Interviewer: An aspartate follows two glycines on a strand of our target, an Immunity protein 40 domain-containing protein from the Parcubacteria group.

The target sequence is: MTTNEIIKSNIPEEVQKRGRSLAKDVGVLEIAWRRSDVEEILQEIKGKSIVVLGGDVYYEDQNKIVPTMENWYYDFGNKKRMVILADIEESIKKTLGYIQKYPVPDFGTTWFVLVLELVDEGTRLGSEPVIT

The binder starts as this nanobody: QVQLQESGGGSVQAGGSLKLSCAASGRTSILKAMGWFRQAPGQDREFVATISIFGFTKYADSVKGRFTISRDNAKNTGYLQMNSLKPEDTAVYYCAASLLRLVSDIGGYRYWGQGTQVTVSS

Predicted complex (target, then binder):
């Protein structure tokens, strides 16, 4: 499932309506959220099998969206392994901590894009060498 | 859903140049960055360079000024131009792709190529 499909299936329409499309601005398919909407999304996915892989930060001023160089991610390590409940919980905690500490700009608007993954029995994450 | 294939590896004398290519296929619209990592025998895989879909780049200190990462969005292909090669650059070079931008840590890369050997002789 894509991040957008996960949002559509798990998040109240009221929250979804506050998202911003970046497709026309910068060609990014994921919807961007304000800090408070990210907090609501994180609450709504709590207790579900959804991990936050990470996210990217965008800046808007005078209706112009620009990508920043800032992101966060949950590190699964060098070895592919099963995703466990602790990973899900820590990925949400890391995301909440990042967005809550992100500086409020003097002007303009900060937008956060999330990257979500649905976790099932076969879900393995982590980086490892391909063995040939 | 995404496959990466490296090419352009080989043997070269110290001071020489090589250009690596990484062709991405499959569901490439989800990718936000492409990077290069390398692994010498008996060593951990280490970061070399990354480029985002917006052209932002990062380089390992050991390759700054000698290596240049680039991408051709129309071809879904990334490149690593390696100049002034040294024997310590000898390694298997892996292309990797991330769902997130500007990640220099190995753990932020979801998709990996098979690797291409680069050998630099004294």
């Amino acid at each position: 499932m894509t991040t957008n499909e996960i949002i559509k299936s798990n998040i109240p329409e009221e929250v979804q309506k506050r998202g911003r499309s970046l497709a026309k601005d910068v060609g990014v398919l994921e919807i961007a959220w304000r800090r408070s909407d990210v907090e609501e999304i994180l609450q709504e996915i709590k207790g579900k099998s959804i991990v936050v892989l990470g996210g990217d930060v965008y800046y808007e001023d005078q209706n112009k969206i620009v990508p920043t160089m800032e992101n966060w991610y949950y590190d699964f390590g060098n070895k592919k392994r099963m995703v466990i409940l602790a990973d899900i919980e820590e990925s949400i905690k890391k995301t909440l901590g990042y967005i809550q500490k992100y500086p409020v700009p003097d002007f303009g608007t900060t937008w956060f894009v999330l990257v979500l993954e649905l976790v099932d029995e076969g879900t393995r994450l982590g980086s490892e060498p391909v063995i040939t | 859903q995404v496959q990466l294939q490296e090419s352009g590896g080989g043997s070269v004398q110290a001071g020489g140049s090589l250009k690596l290519s990484c062709a991405a296929s499959g569901r490439t619209s989800i990718l936000k960055a492409m990077g290069w990592f390398r692994q010498a025998p008996g060593q951990d895989r280490e970061f070399v360079a990354t480029i985002s879909i917006f052209g932002f780049t990062k380089y390992a200190d050991s390759v700054k000024g000698r290596f240049t990462i680039s991408r051709d969005n129309a071809k879904n292909t990334g490149y690593l131009q390696m100049n002034s090669l040294k024997p310590e650059d000898t390694a298997v070079y892996y292309c990797a792709a991330s769902l997130l931008r500007l990640v220099s840590d190995i753990g932020g890369y979801r998709y990996w190529g098979q690797g291409t050997q680069v050998t630099v002789s004294s």

How should we read the results?

Designer: Every structure and outcome here is a computed view of the interface, with nothing measured at the bench. Substitutions are all in the binder, and numbering runs sequentially along each chain.

Interviewer: Does R27H/K32T/L100E improve binding?

Designer: No, predicted binding gets worse. It removes two positive charges from CDR1 and adds a negative one to CDR3, but neither design docks reliably, so contacts can't explain the decline.

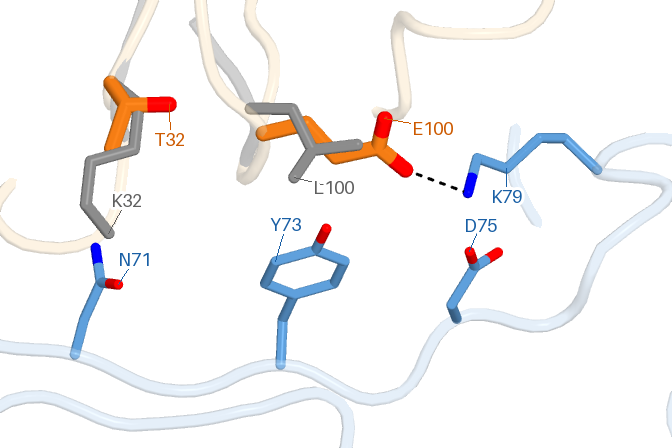
L100E/K32T near target N71, Y73 and D75, with the old binder overlaid on the new pose, old side chains gray, new ones orange and target residues blue. In every panel, a dashed line is a polar contact in that particular model; the text counts only contacts that most of the models share.

Interviewer: Should I expect L100T to boost binding?

Designer: No, expect a decline. This CDR3 side chain becomes smaller and more polar, again without a trustworthy pose to interpret. The start remains the parent sequence.

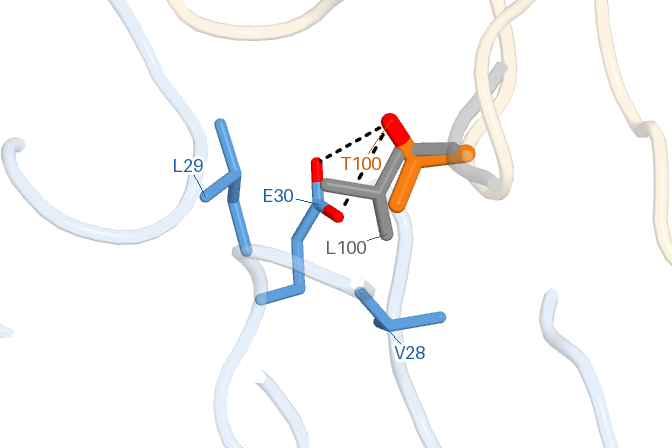
L100T near target V28, L29 and E30, with the old binder overlaid on the new pose.

Interviewer: What would you expect S29F/R101H/L102F to do to binding?

Designer: Strengthen it greatly, by prediction, and this candidate becomes the parent sequence. A definite pose emerges, with F29 in CDR1 against target L29. In CDR3, H101 rests on target D56 and hydrogen bonds to target Y58 and the T68 backbone, while F102 covers target M69. The backbones of these two CDR3 residues also hydrogen bond to target D56 and N71, respectively. The substitutions arrive together, so I can't apportion credit.

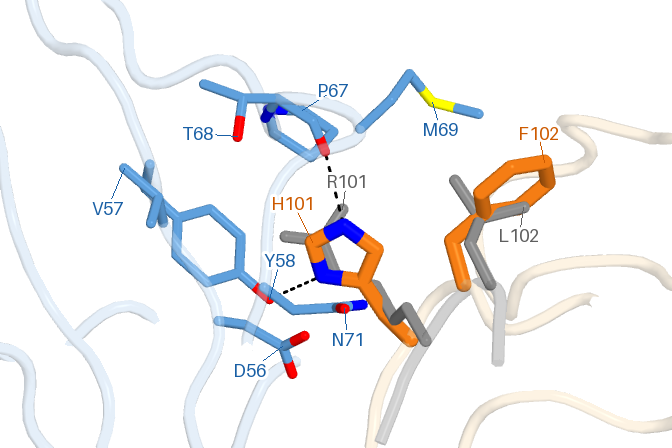
R101H/L102F with target D56, Y58, M69 and N71.

Interviewer: Does the nanobody bind better with H101Y/D105E/G107Y?

Designer: No, far worse in the model, with no dependable pose. In the parent sequence, H101 hydrogen bonds to target Y58 and T68, D105 does so to target Y73, and G107 grazes target Y73 and D75. Three larger CDR3 side chains may crowd that arrangement.

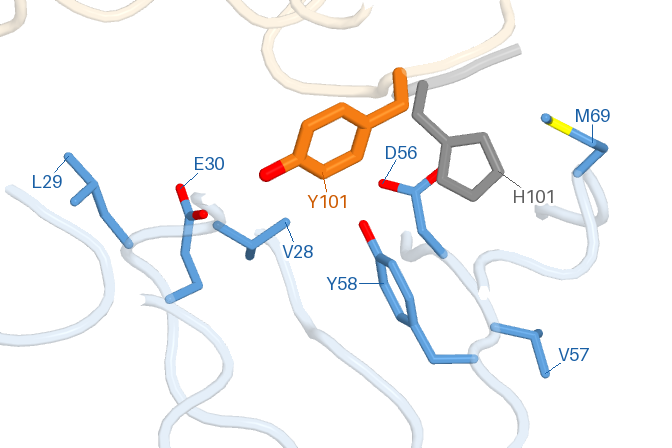
H101Y with target D56, Y58 and M69.

Interviewer: If built, would F102L beat the parent sequence?

Designer: Probably not; it's predicted to fall short. Leucine keeps the contacts with target M69 and N71 and adds target D56, Y58 and P67, but the pose shifts. Binder H101 moves to target V28 and E30, while binder F29, L99 and L100 lose their packing against target L29, V115 and D56, respectively. I infer that the phenylalanine ring helps keep CDR3 in register.

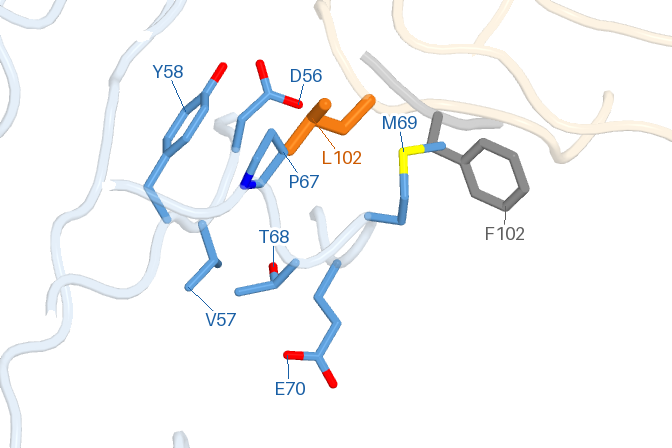
F102L with target D56, Y58, P67 and M69.

Interviewer: Does L100N/G108V/R110N represent an improvement?

Designer: No, a large predicted regression, and the docking becomes uncertain. Binder L100 lies across target G54, G55, D56, N71 and Y73, where the glycines leave backbone exposed for a hydrophobic side chain to cover. Binder G108 skims target Y73, and R110 forms a salt bridge with target E117. Polar, uncharged asparagines probably replace neither the cover nor the bridge.

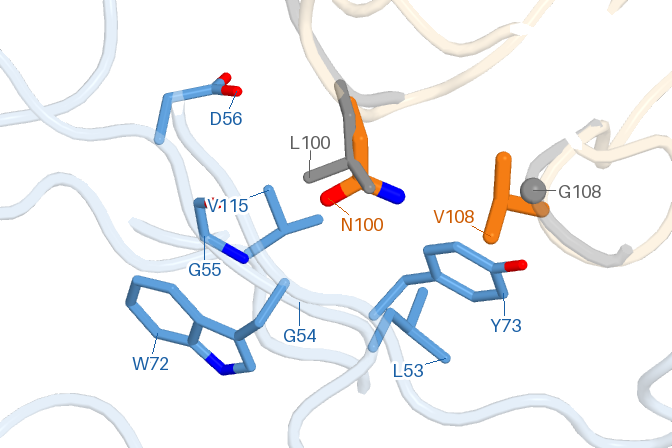
L100N/G108V overlaid on the earlier pose, near target G54, G55 and Y73.

Interviewer: Does H101M improve binding?

Designer: Yes, predicted binding improves greatly, and this becomes the parent sequence. Methionine gives up the hydrogen bonds to target Y58 and T68, keeps the backbone bond to target D56, and nestles among target D56, Y58, P67 and M69. A flexible, nonpolar chain seems to suit this largely hydrophobic patch. Binder framework residue W112 also gains a hydrogen bond to the target's S127 backbone.

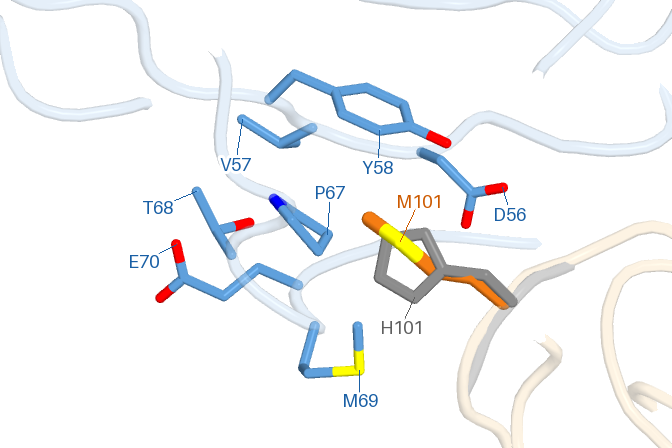
H101M with target D56, Y58, P67 and M69.

Interviewer: Should I expect a boost from F29Y/L100I/I106T?

Designer: No, expect a steep decline. Binder Y29 leaves target L29, I100 trades target D56 and Y73 for N71 and V115, and binder F54 loses target M69. New contacts, including a backbone hydrogen bond from T106 to target K79 and a salt bridge from binder K32 to target D56, apparently don't compensate.

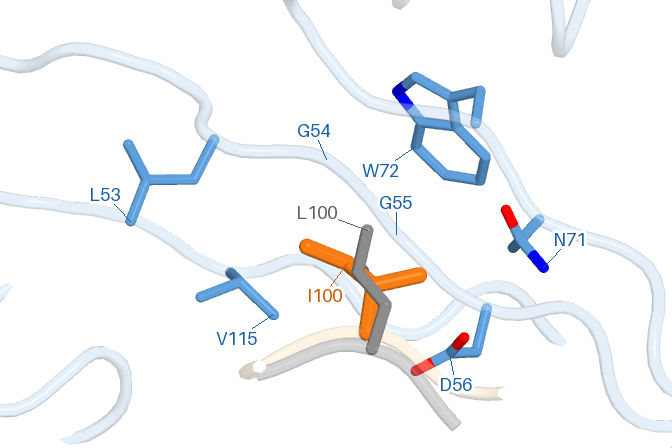
L100I with target G54, G55, N71 and V115.

Interviewer: What might F54G/F56S/L100T do to binding?

Designer: Probably weaken it severely; the model finds no reliable placement. In CDR2, F54 sits against target V26, Y58, P67 and M69, and F56 against target M69. Removing both rings while shortening binder L100 plausibly strips away too much hydrophobic surface.

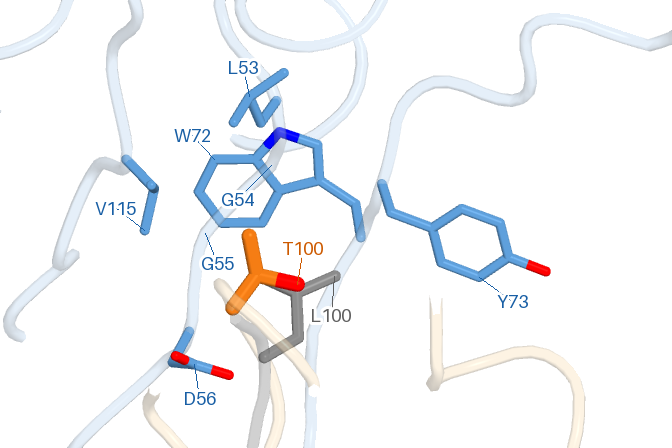
L100T with target G54, G55, D56 and Y73.

Interviewer: Is binding better with I30R/M101I/D105Y?

Designer: No, it's predicted to be much worse. Branched I101 loses methionine's contact with target P67. Y105 still leans on target Y73 but lacks aspartate's hydrogen bond to it. In CDR1, R30 only brushes the target, where I30 has no stable contact. Either loss could matter.

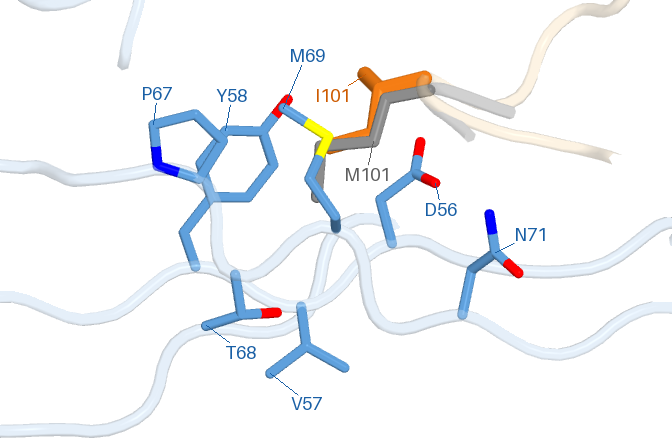
M101I with target D56, Y58, P67 and M69.

Interviewer: Would F29S/L100R/F102L, if built, beat the parent sequence?

Designer: Probably not; it's expected to fall far short. Small S29 hardly reaches target L29, which the ring contacts well. R100 keeps leucine's contacts and adds a hydrogen bond to the target's L53 backbone, while L102 retains target M69 and N71. Losing two rings or partly burying a charge may be the cost.

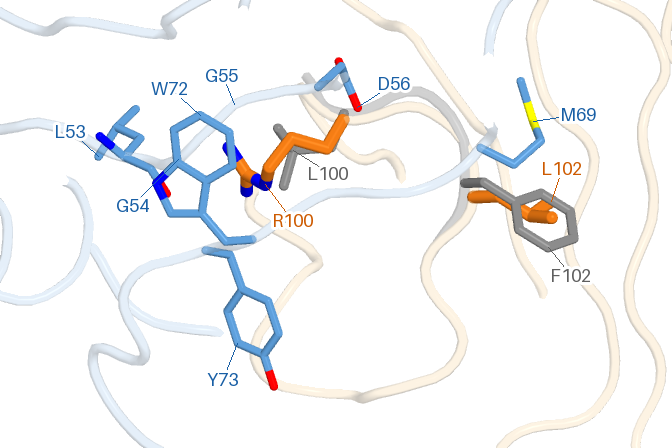
L100R/F102L with target L53, D56, M69 and Y73.

Interviewer: Is L99T/M101I/G108I an improvement?

Designer: No, a major regression in the prediction. In CDR3, T99 loosens leucine's contact with target V115 and I101 again misses target P67, while binder F54 slips off target M69. I108 meets target Y73 more fully than glycine does, seemingly too small a return.

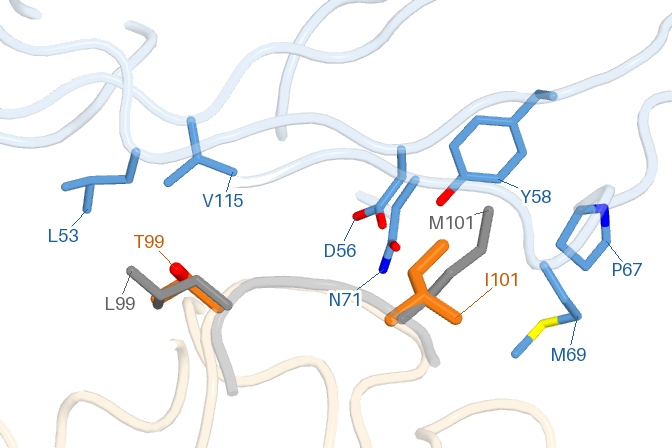
M101I/L99T with target D56, P67, M69 and V115.

Interviewer: Does L100T improve binding in the present parent sequence?

Designer: No, it makes modelled binding far worse. Threonine stays over target G54 and G55 and picks up N71, but loses target D56 and Y73. Binder F29 also parts from target L29. As a lone substitution, it suggests that leucine's reach and hydrophobicity matter here.

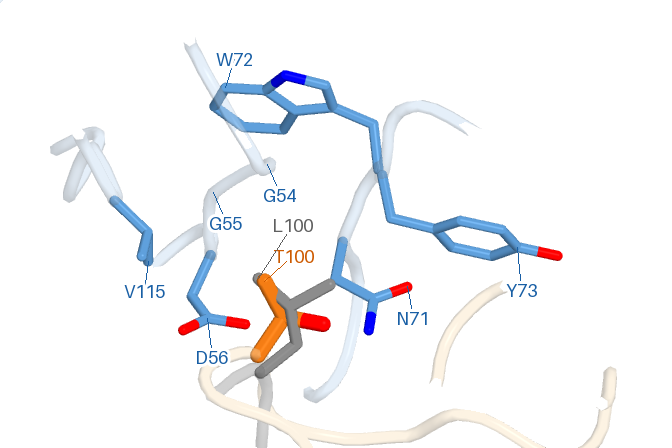
L100T with target G54, G55, D56, N71 and Y73.

Interviewer: Should I expect L100D/I106H/G107M to boost binding?

Designer: No, expect a sharp drop, with no settled pose. Binder I106 and G107 make only glancing contacts, whereas L100 rests directly on target D56. An aspartate there could repel it, though the other substitutions may contribute.

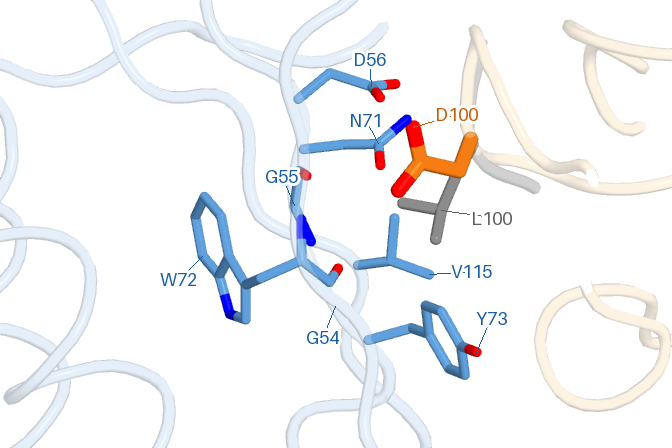
L100D overlaid on the earlier pose, near target G55, D56 and Y73.

Interviewer: What, if anything, would F54G/V103G/G107N do?

Designer: It's predicted to weaken binding greatly, leaving the placement unresolved. Binder V103 and G107 touch the target only lightly, around Y73. I suspect the loss of the F54 ring from target V26, Y58, P67 and M69, but this candidate doesn't isolate it.

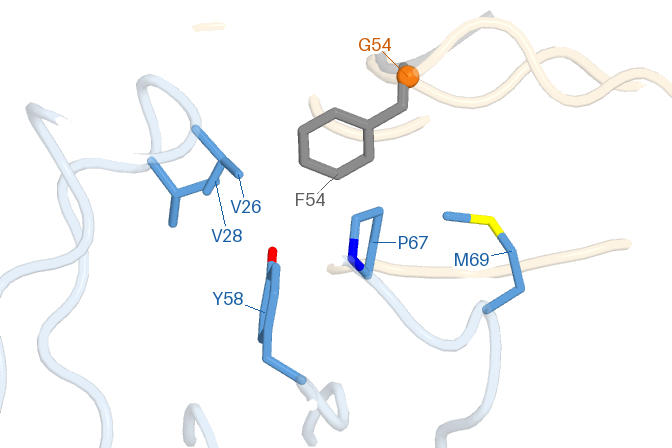
F54G overlaid on the earlier pose, near target V26, Y58, P67 and M69.

Interviewer: Does the nanobody bind better with F56G?

Designer: No, about the same by prediction, so the parent sequence stays. Contact between this CDR2 position and target M69 nearly vanishes, while binder R45 and I106 gain packing against target E128 and S127, respectively. The ring looks dispensable, perhaps because its neighbours already cover that methionine.

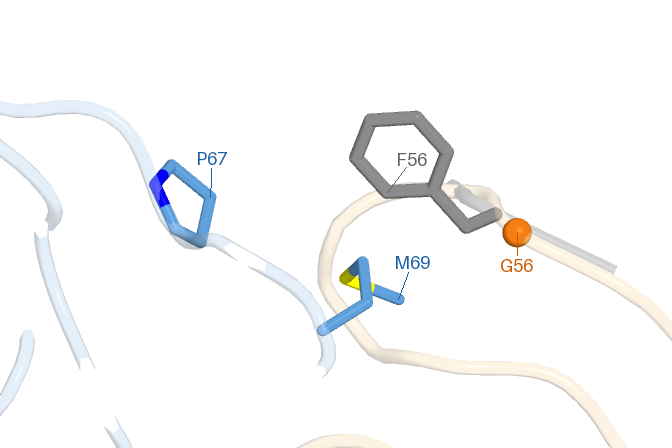
F56G with target P67 and M69.

Interviewer: Which design is best overall?

Designer: The one carrying S29F/R101M/L102F, which has a confidently modelled interface and far better predicted binding than the start.

Its sequence is: QVQLQESGGGSVQAGGSLKLSCAASGRTFILKAMGWFRQAPGQDREFVATISIFGFTKYADSVKGRFTISRDNAKNTGYLQMNSLKPEDTAVYYCAASLLMFVSDIGGYRYWGQGTQVTVSS

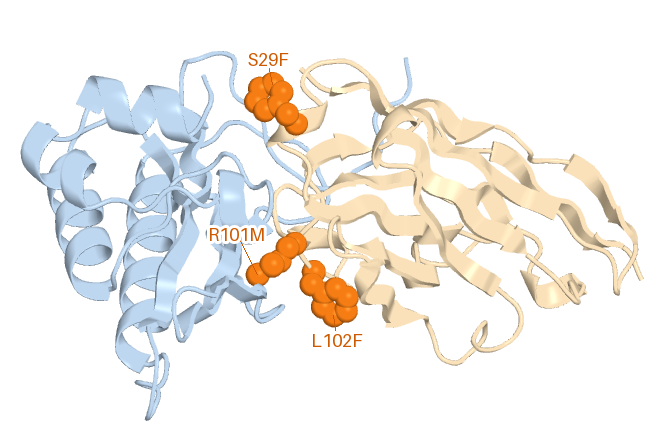
The whole final complex, with the target pale blue, the binder pale orange and the S29F/R101M/L102F side chains as orange spheres.

Interviewer: What does this target want from a binder?

Designer: The predictions favor a hydrophobic CDR3 stretch whose backbone hydrogen bonds to target D56 and N71. That means leucine at 99 against target V115, leucine at 100 spanning the target's glycine pair to Y73, methionine at 101 reaching target Y58 and P67, and phenylalanine at 102 on target M69.

Around that core, they favor binder rings at 29 and 54, though the evidence comes from combined substitutions. Polar contacts complete the modelled rim: binder K32 and R110 pair with target E30 and E117, D105 hydrogen bonds to target Y73, and framework R45 and W112 hold target S127 and P129.

They argue against shrinking F102 or putting threonine at binder position 100. Less directly, they discourage other polar or charged residues at 100, and isoleucine at 100 or 101.